The surface in question belongs to a transcriptional regulator of the ArsR family, possibly one domain of the full protein. The binder, a nanobody, covers a helix near the start of the chain, a short second helical stretch and the loops that follow them. No assay stands behind what follows: the structures and all effects on binding are a model's predictions.

Target sequence: MDVFEAVAEPHRRALLDLLVERERAAGELVACLPDLSQPAVSRHLRILREVGLVEMRPDGQRRMYALRADGLVEIDEWISRYRRYWPTHLDAIERHLADTHGTEKGVQKP

Starting nanobody: DVQLQESGGGSVQAGGSLTLSCTASGLDIRYYTMGWYRQAPGKERELIATIFILGTIIYKDSVQGRFIITRDNTGDNTKSTVTLQMNRLKPEDTAVYYCNTRNLRTGAQTWGQGTRVTVSS

Backbone model:
Amino acid sequence: MDVFEAVAEPHRRALLDLLVERERAAGELVACLPDLSQPAVSRHLRILREVGLVEMRPDGQRRMYALRADGLVEIDEWISRYRRYWPTHLDAIERHLADTHGTEKGVQKP
Amino acid sequence: DVQLQESGGGSVQAGGSLTLSCTASGLDIRYYTMGWYRQAPGKERELIATIFILGTIIYKDSVQGRFIITRDNTGDNTKSTVTLQMNRLKPEDTAVYYCNTRNLRTGAQTWGQGTRVTVSS
């Protein structure tokens, strides 16, 4: 299973959503997805680990899960090929700044 | 912690539509998931739809394509309103519908008082 397949499933996206704030124990993740059994959540977490989107760290008797961004690189590279089709709001701001006075684009002033 | 205010519901004929609304009020509502459950007489309460803090949505299969959940937060993050648009209603959708929140930092849940929905043939 590749990373695109991994994120297509809504429960796997919900698991990633839950991990954005902080790492969480497996039991905590199970409690947040009450429509799934514990084995179903465990299978989703295994899939996310295998594609590099989450990592697991033992903490005593608990299994702690955290986001791991390595798997996102492939998605980011894929979508970047299409960015020229939708200019970002930031791109419009950069164009405006360059037009008006060459104010500091990308320069940090202490 | 969180105070819930539900509204909507009532009786409709099969094929009709209803909208349920739930407003959660509290401190920093940004980290609460919100959703809807329902309970028909003699049945267990079941999850219908949940919207997570970054916008991922999960629907129960039997309502997917007919029900639409949306969420809107006030700019000061003290209120969050979740709306469940229920279209093409069927008699089997008859139930008491409960708004639910889960605080992702504590795990605490809050339940609404329940809103009756009746769908007649």

Residues are numbered sequentially along each chain, not by an antibody scheme. Every mutation is in the nanobody, and each candidate is built on the running best and compared with it. At first that is the starting design, which the model cannot place on the target with confidence.

Problem: Arginine 102, in CDR3, has no reliable contacts to read yet. What happens on mutating arginine 102 to leucine?

Solution: The candidate underperforms in silico, and the starting design stays. Its placement is still uncertain, so contacts cannot explain the result.

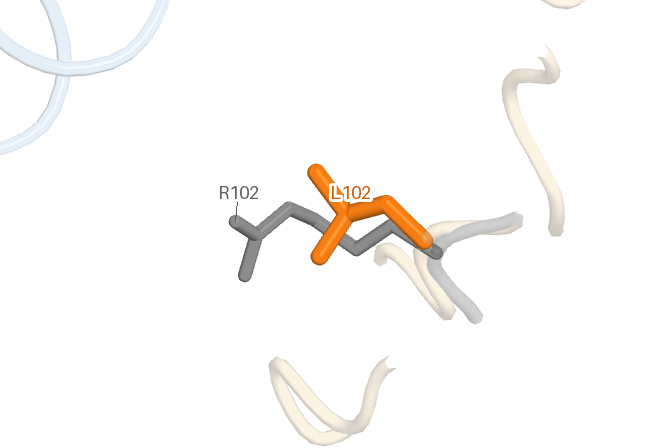
Arginine 102 to leucine is overlaid with no target residue close enough to draw, in close-up colours of gray for the old side chain, orange for the new and blue for the target. The close-ups each come from a single predicted structure, whose polar contacts are dashed; a bond that most other predictions lack is treated as absent in the text.

Problem: Isoleucine 53, in CDR2, likewise has no known partner. How does isoleucine 53 to threonine fare?

Solution: It outperforms the start in silico and becomes the running best. The nanobody now has a credible position, with Thr53 just grazing the target's Asp17. Threonine keeps the branched shape but adds a hydroxyl, which may be more comfortable beside an acid, though so light a contact is an incomplete explanation.

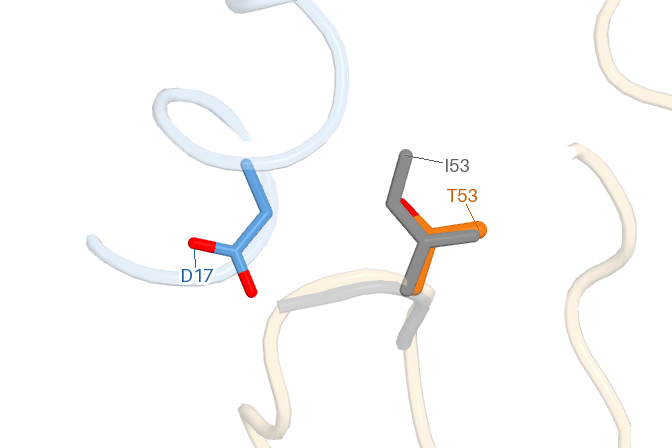
Isoleucine 53 to threonine is shown with the target's Asp17.

Problem: Threonine 33, in CDR1, makes no lasting contact with the target. What does threonine 33 to valine do?

Solution: This candidate outperforms in silico and is carried forward along with Thr53. Val33 brushes the target's Leu18, while the binder's Phe52 gains contact with Asp17 and its Arg102 with Ala31. A methyl in place of the hydroxyl probably suits the greasy leucine and may help seat the neighbouring loops.

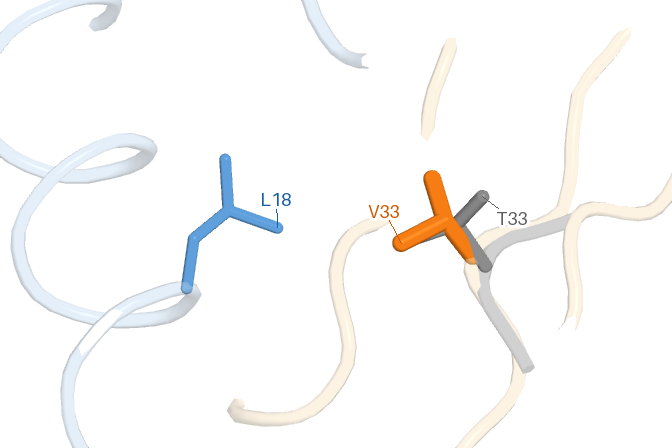
Threonine 33 to valine is shown with the target's Leu18.

Problem: The binder's Arg102 now lies against the target's Ala31 and Cys32 and hydrogen bonds to the Ala31 backbone. What does arginine 102 to leucine do in this setting?

Solution: It underperforms by a wide margin in silico. Leu102 keeps only the Cys32 contact. Ala31 sits near the end of a helix, where backbone carbonyls are often free to accept a hydrogen bond, and leucine has no side-chain donor to offer.

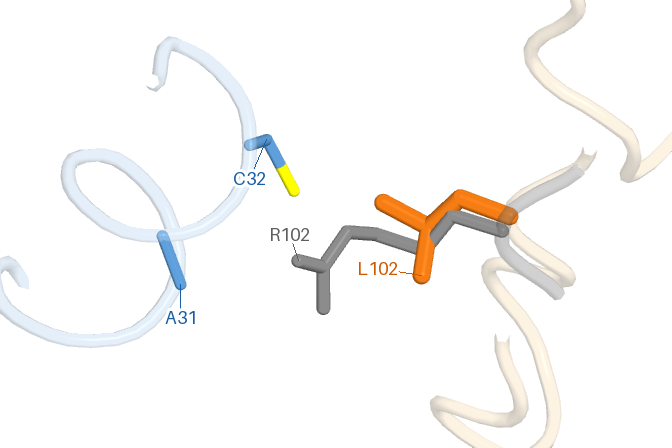
Arginine 102 to leucine is shown with the target's Ala31 and Cys32.

Problem: Threonine 56, in CDR2, rests on the target's Arg13 and Ala14 and hydrogen bonds to Asp17 through both backbone and side chain. What follows from threonine 56 to aspartate?

Solution: In silico, the candidate badly underperforms the running best. The nanobody adopts a different pose, in which Asp56 touches Pro10 and forms a salt bridge with Arg13. The bonds to Asp17 are gone, plausibly because a hydrogen bond donor has become a like charge, and the new salt bridge does not compensate.

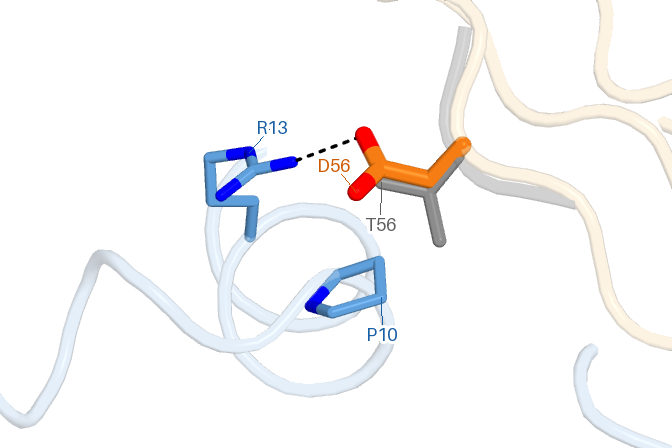
Threonine 56 to aspartate is overlaid beside the target's Pro10 and Arg13.

Problem: Leucine 104, in CDR3, sits against the target's Leu18 and Arg24, with a backbone hydrogen bond to Arg24. How does leucine 104 to phenylalanine compare?

Solution: It underperforms heavily in silico, and the model can no longer settle on a placement. Both side chains are hydrophobic, so the likely trouble is fitting a larger, rigid ring into the space.

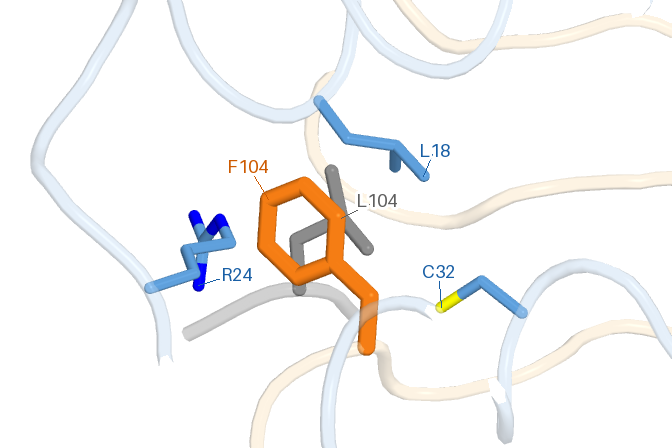
Leucine 104 to phenylalanine is shown with the target's Leu18, Arg24 and Cys32.

Problem: Phenylalanine 52, in CDR2, spreads across the target's Ala14, Asp17, Leu18 and Leu33. What is the effect of phenylalanine 52 to glutamate?

Solution: The candidate severely underperforms in silico, leaving no dependable pose. Glutamate presumably cannot replace the ring's broad contact with this mostly nonpolar patch, and it brings a negative charge close to Asp17.

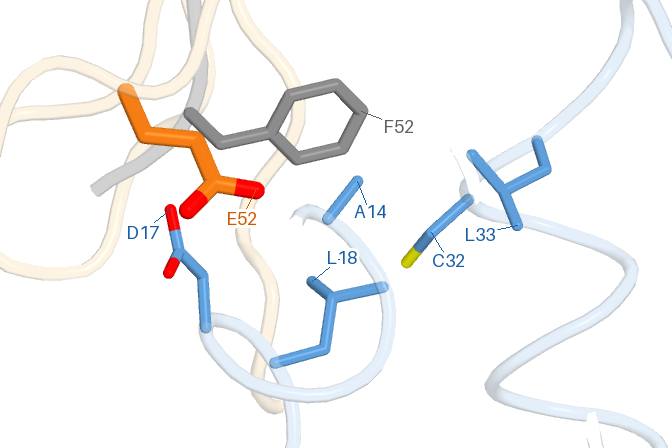
Phenylalanine 52 to glutamate is overlaid beside the target's Ala14, Asp17, Leu18 and Leu33.

Problem: The binder's Leu104 touches the target's Leu18 and Arg24, with acidic residues nearby. What about leucine 104 to arginine?

Solution: This one also greatly underperforms in silico, and its position on the target is unresolved. A long, positively charged side chain is probably a poor neighbour for both the nonpolar Leu18 and the positive Arg24.

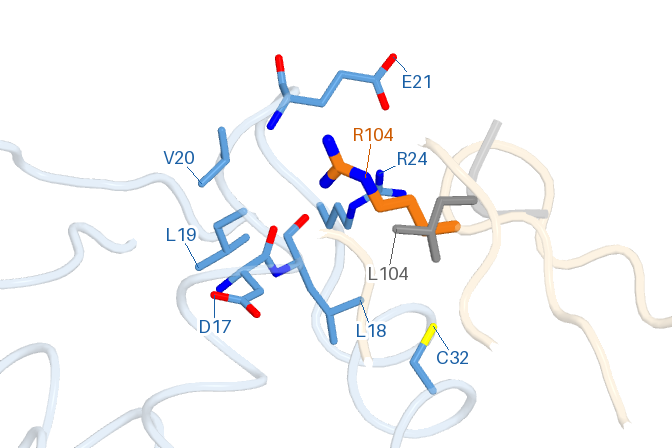
Leucine 104 to arginine is overlaid beside target residues including Asp17, Leu18, Glu21 and Arg24.

Problem: Lysine is slimmer than arginine, with a flexible carbon chain. At the same site against the target's Leu18 and Arg24, how does leucine 104 to lysine do?

Solution: It underperforms sharply in silico, again without a trustworthy pose. The two basic residues together suggest that length and positive charge are unwelcome here, despite the nearby acids.

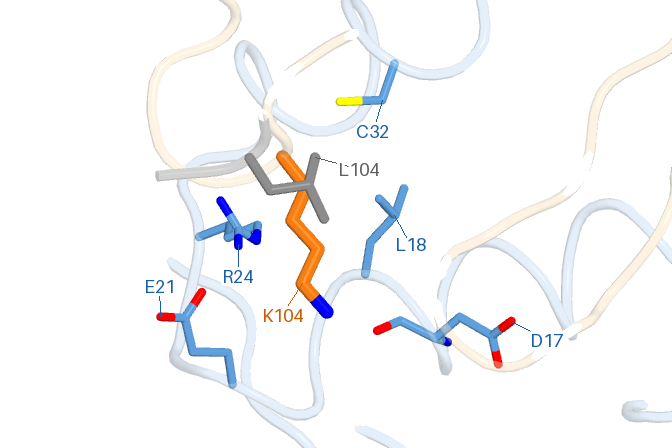
Leucine 104 to lysine is overlaid beside the target's Asp17, Leu18, Glu21, Arg24 and Cys32.

Problem: The binder's Val33 makes only glancing contact with the target's Leu18. What comes of valine 33 to alanine?

Solution: The candidate underperforms substantially in silico. Ala33 has no persistent target contact, and although the binder's Leu104 picks up Cys32, its Leu47 loses Pro34, Phe52 loses Asp17 and Arg102 no longer rests on Ala31. The last two are the contacts that arrived with valine, which suggests that nonpolar bulk here supports the surrounding interface.

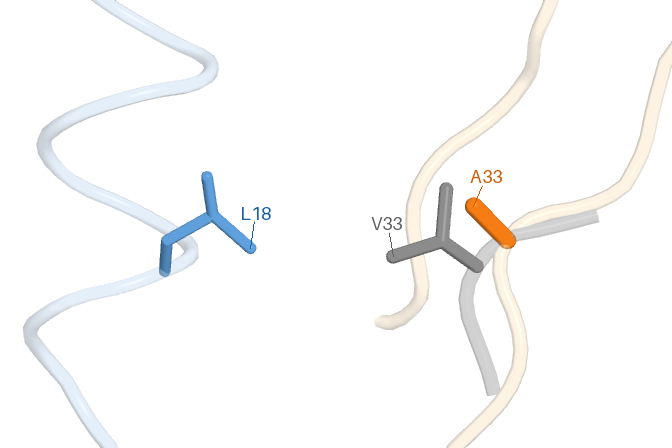
Valine 33 to alanine is shown with the target's Leu18.

Problem: The binder's Phe52 covers the target's Ala14, Asp17, Leu18 and Leu33. What does phenylalanine 52 to methionine, another hydrophobic residue, do?

Solution: In silico it underperforms by a long way, and the model is unsure where the nanobody sits. Since methionine and glutamate both lose the pose, the patch seems to call for a flat, rigid ring, beyond simple greasiness.

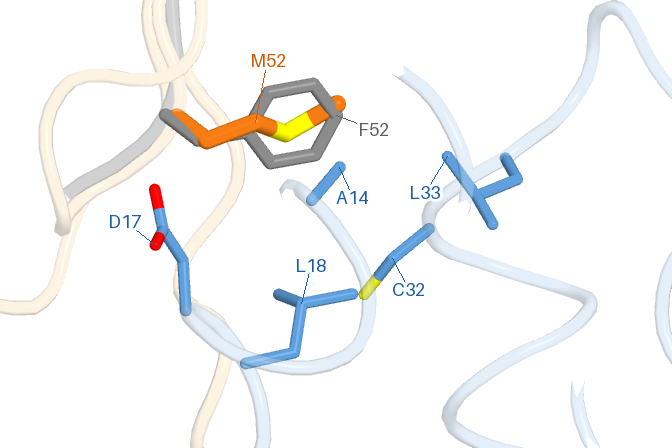
Phenylalanine 52 to methionine is overlaid beside the target's Ala14, Asp17, Leu18 and Leu33.

Problem: Glutamine is polar, uncharged and close to leucine in size. Next to the target's Leu18 and Arg24, how does leucine 104 to glutamine fare?

Solution: It underperforms in silico, though less steeply than the earlier mutations at this position. Gln104 retains the contacts with Leu18 and Arg24 and the backbone hydrogen bond. It apparently fits, but its amide is probably a poorer partner for Leu18 than a hydrocarbon is.

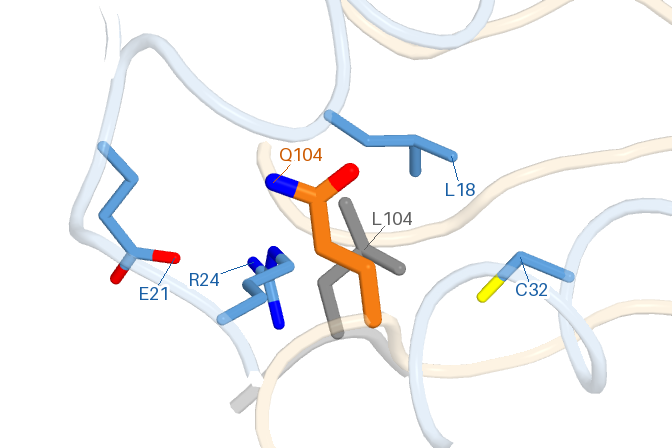
Leucine 104 to glutamine is shown with the target's Leu18, Glu21, Arg24 and Cys32.

Problem: The binder's Thr56 touches the target's Arg13 and Ala14 and hydrogen bonds to Asp17. What happens with threonine 56 to alanine?

Solution: The candidate underperforms drastically in silico and has no reliable placement. Alanine adds no charge but removes the hydroxyl and some bulk. Taken with the aspartate result, this points to the side-chain hydrogen bond to Asp17 as a likely anchor.

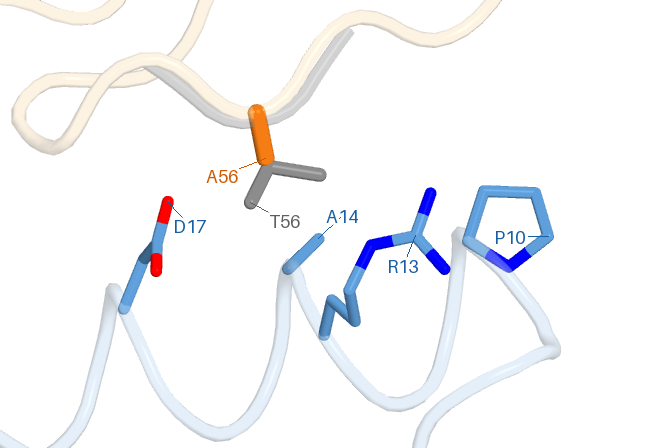
Threonine 56 to alanine is overlaid beside the target's Pro10, Arg13, Ala14 and Asp17.

Problem: The binder's Arg102 contacts the target's Ala31 and Cys32 and bonds to the Ala31 backbone. What is the result of arginine 102 to methionine?

Solution: It underperforms in silico, by less than leucine did on the same design. Met102 touches only Cys32, and the binder's Phe52 loses contact with Asp17. Methionine may mimic arginine's long stem better than leucine does, but neither can supply the hydrogen bond.

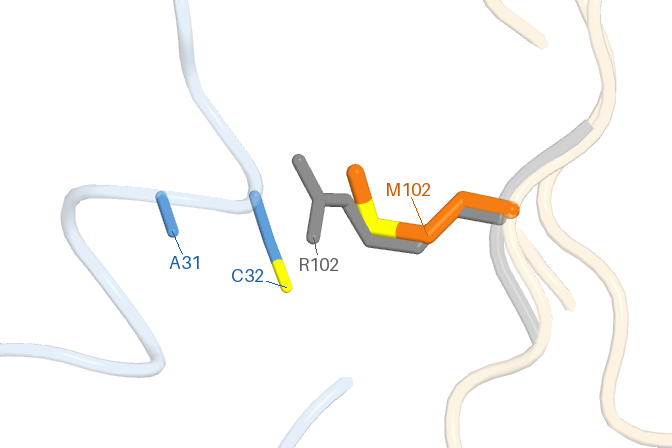
Arginine 102 to methionine is shown with the target's Ala31 and Cys32.

Problem: Arginine 105, in CDR3, forms a salt bridge with the target's Glu21. How does arginine 105 to tryptophan compare?

Solution: The running best stays, as this candidate underperforms steeply in silico and its pose becomes uncertain. Tryptophan cannot pair charges with the glutamate, and its bulk may be awkward against this polar loop.

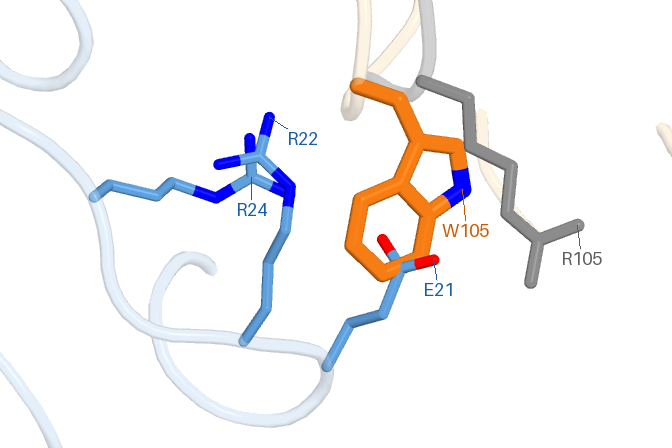
Arginine 105 to tryptophan is overlaid beside the target's Glu21, Arg22 and Arg24.

Problem: Tyrosine 31, in CDR1, leans on the target's Glu21. What does tyrosine 31 to phenylalanine change?

Solution: The two perform about equally in silico, and tyrosine is kept. Phe31 makes the same contact with Glu21, so the hydroxyl appears to contribute little.

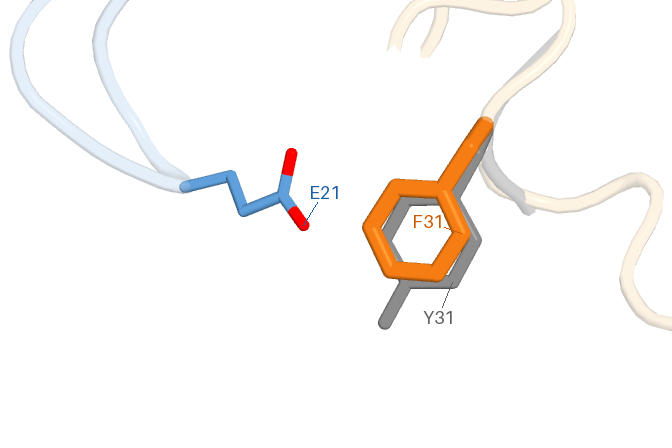
Tyrosine 31 to phenylalanine is shown with the target's Glu21.

Problem: Isoleucine has the same atoms as leucine but branches closer to the backbone. Against the target's Leu18 and Arg24, how does leucine 104 to isoleucine do?

Solution: It outperforms in silico and takes over as the running best. Ile104 touches the same residues and keeps the backbone hydrogen bond to Arg24, so the contacts alone do not explain the gain. The earlier branch may fit more snugly or steady the loop, while staying compact and nonpolar.

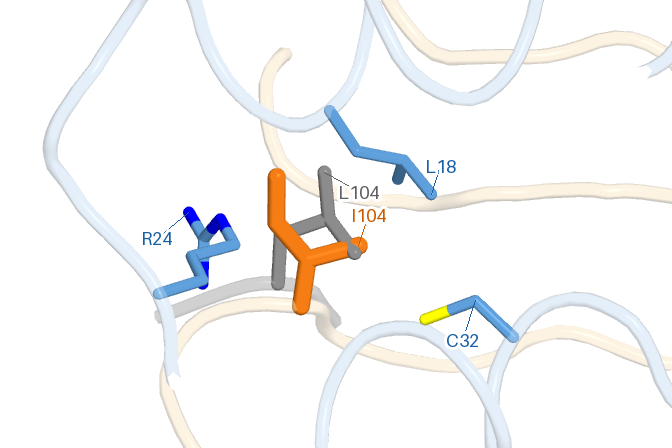
Leucine 104 to isoleucine is shown with the target's Leu18, Arg24 and Cys32.

Problem: Alanine 108, in CDR3, has no consistent contact with the target. What is the effect of alanine 108 to glutamate?

Solution: The candidate is roughly level with the running best in silico and is not carried forward. Glu108 also stays clear of the target, which probably explains why the added charge matters so little.

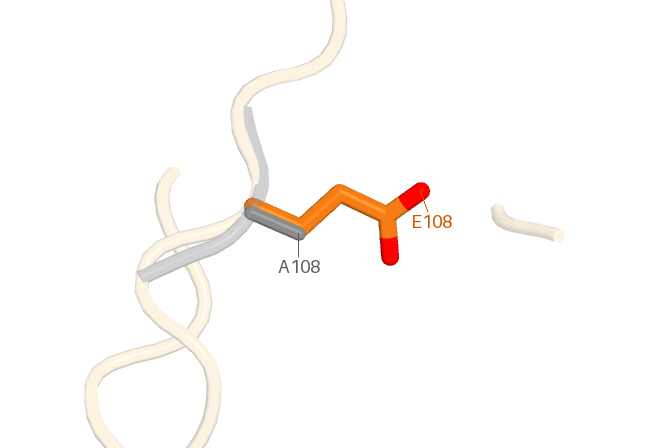
Alanine 108 to glutamate is shown with no target residue close enough to draw.

The best design overall combines isoleucine 53 to threonine, threonine 33 to valine and leucine 104 to isoleucine. It far outperforms the start in silico, and its predicted interface is confident.

Final nanobody: DVQLQESGGGSVQAGGSLTLSCTASGLDIRYYVMGWYRQAPGKERELIATIFTLGTIIYKDSVQGRFIITRDNTGDNTKSTVTLQMNRLKPEDTAVYYCNTRNIRTGAQTWGQGTRVTVSS

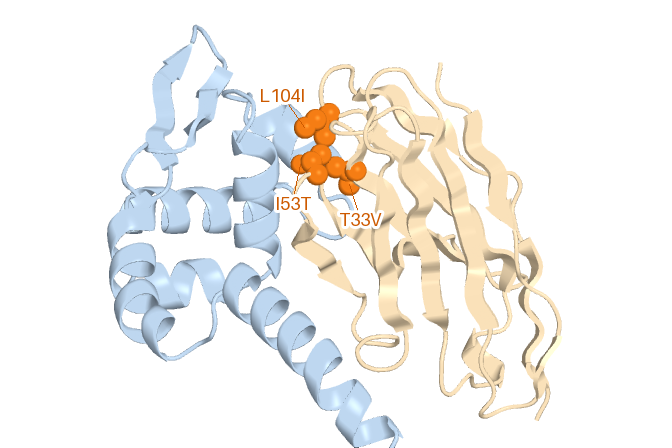
The final complex is shown with the target in pale blue, the binder in pale orange and the side chains that differ from the start as orange spheres.

Along the target's first helix, the predictions favor an aromatic ring at binder position 52, covering Ala14, Leu18 and Leu33, and threonine at 56, hydrogen bonding to Asp17. Threonine is preferred to isoleucine at 53, and valine to threonine or alanine at 33, even though both touch the target only lightly. The binder's Leu54 on Asp17 and Val20, Ile58 on Pro10 and His11, and framework Leu47 on Pro34 and Asp35 extend the modelled interface, but their preferences are untested.

In CDR3, the predictions favor a compact, branched hydrocarbon at 104 against the target's Leu18 and Arg24, with isoleucine the best of those tried. They also favor arginine at 102, reaching the Ala31 backbone, and at 105, pairing with Glu21. Position 31 accepts either tyrosine or phenylalanine, and 108 tolerates an acid. The changes to avoid, by these predictions, are acids at 52 or 56 near Asp17, removal of the ring at 52 or the hydroxyl at 56, bulky, basic or polar side chains at 104, and hydrophobic replacements for the arginines at 102 and 105.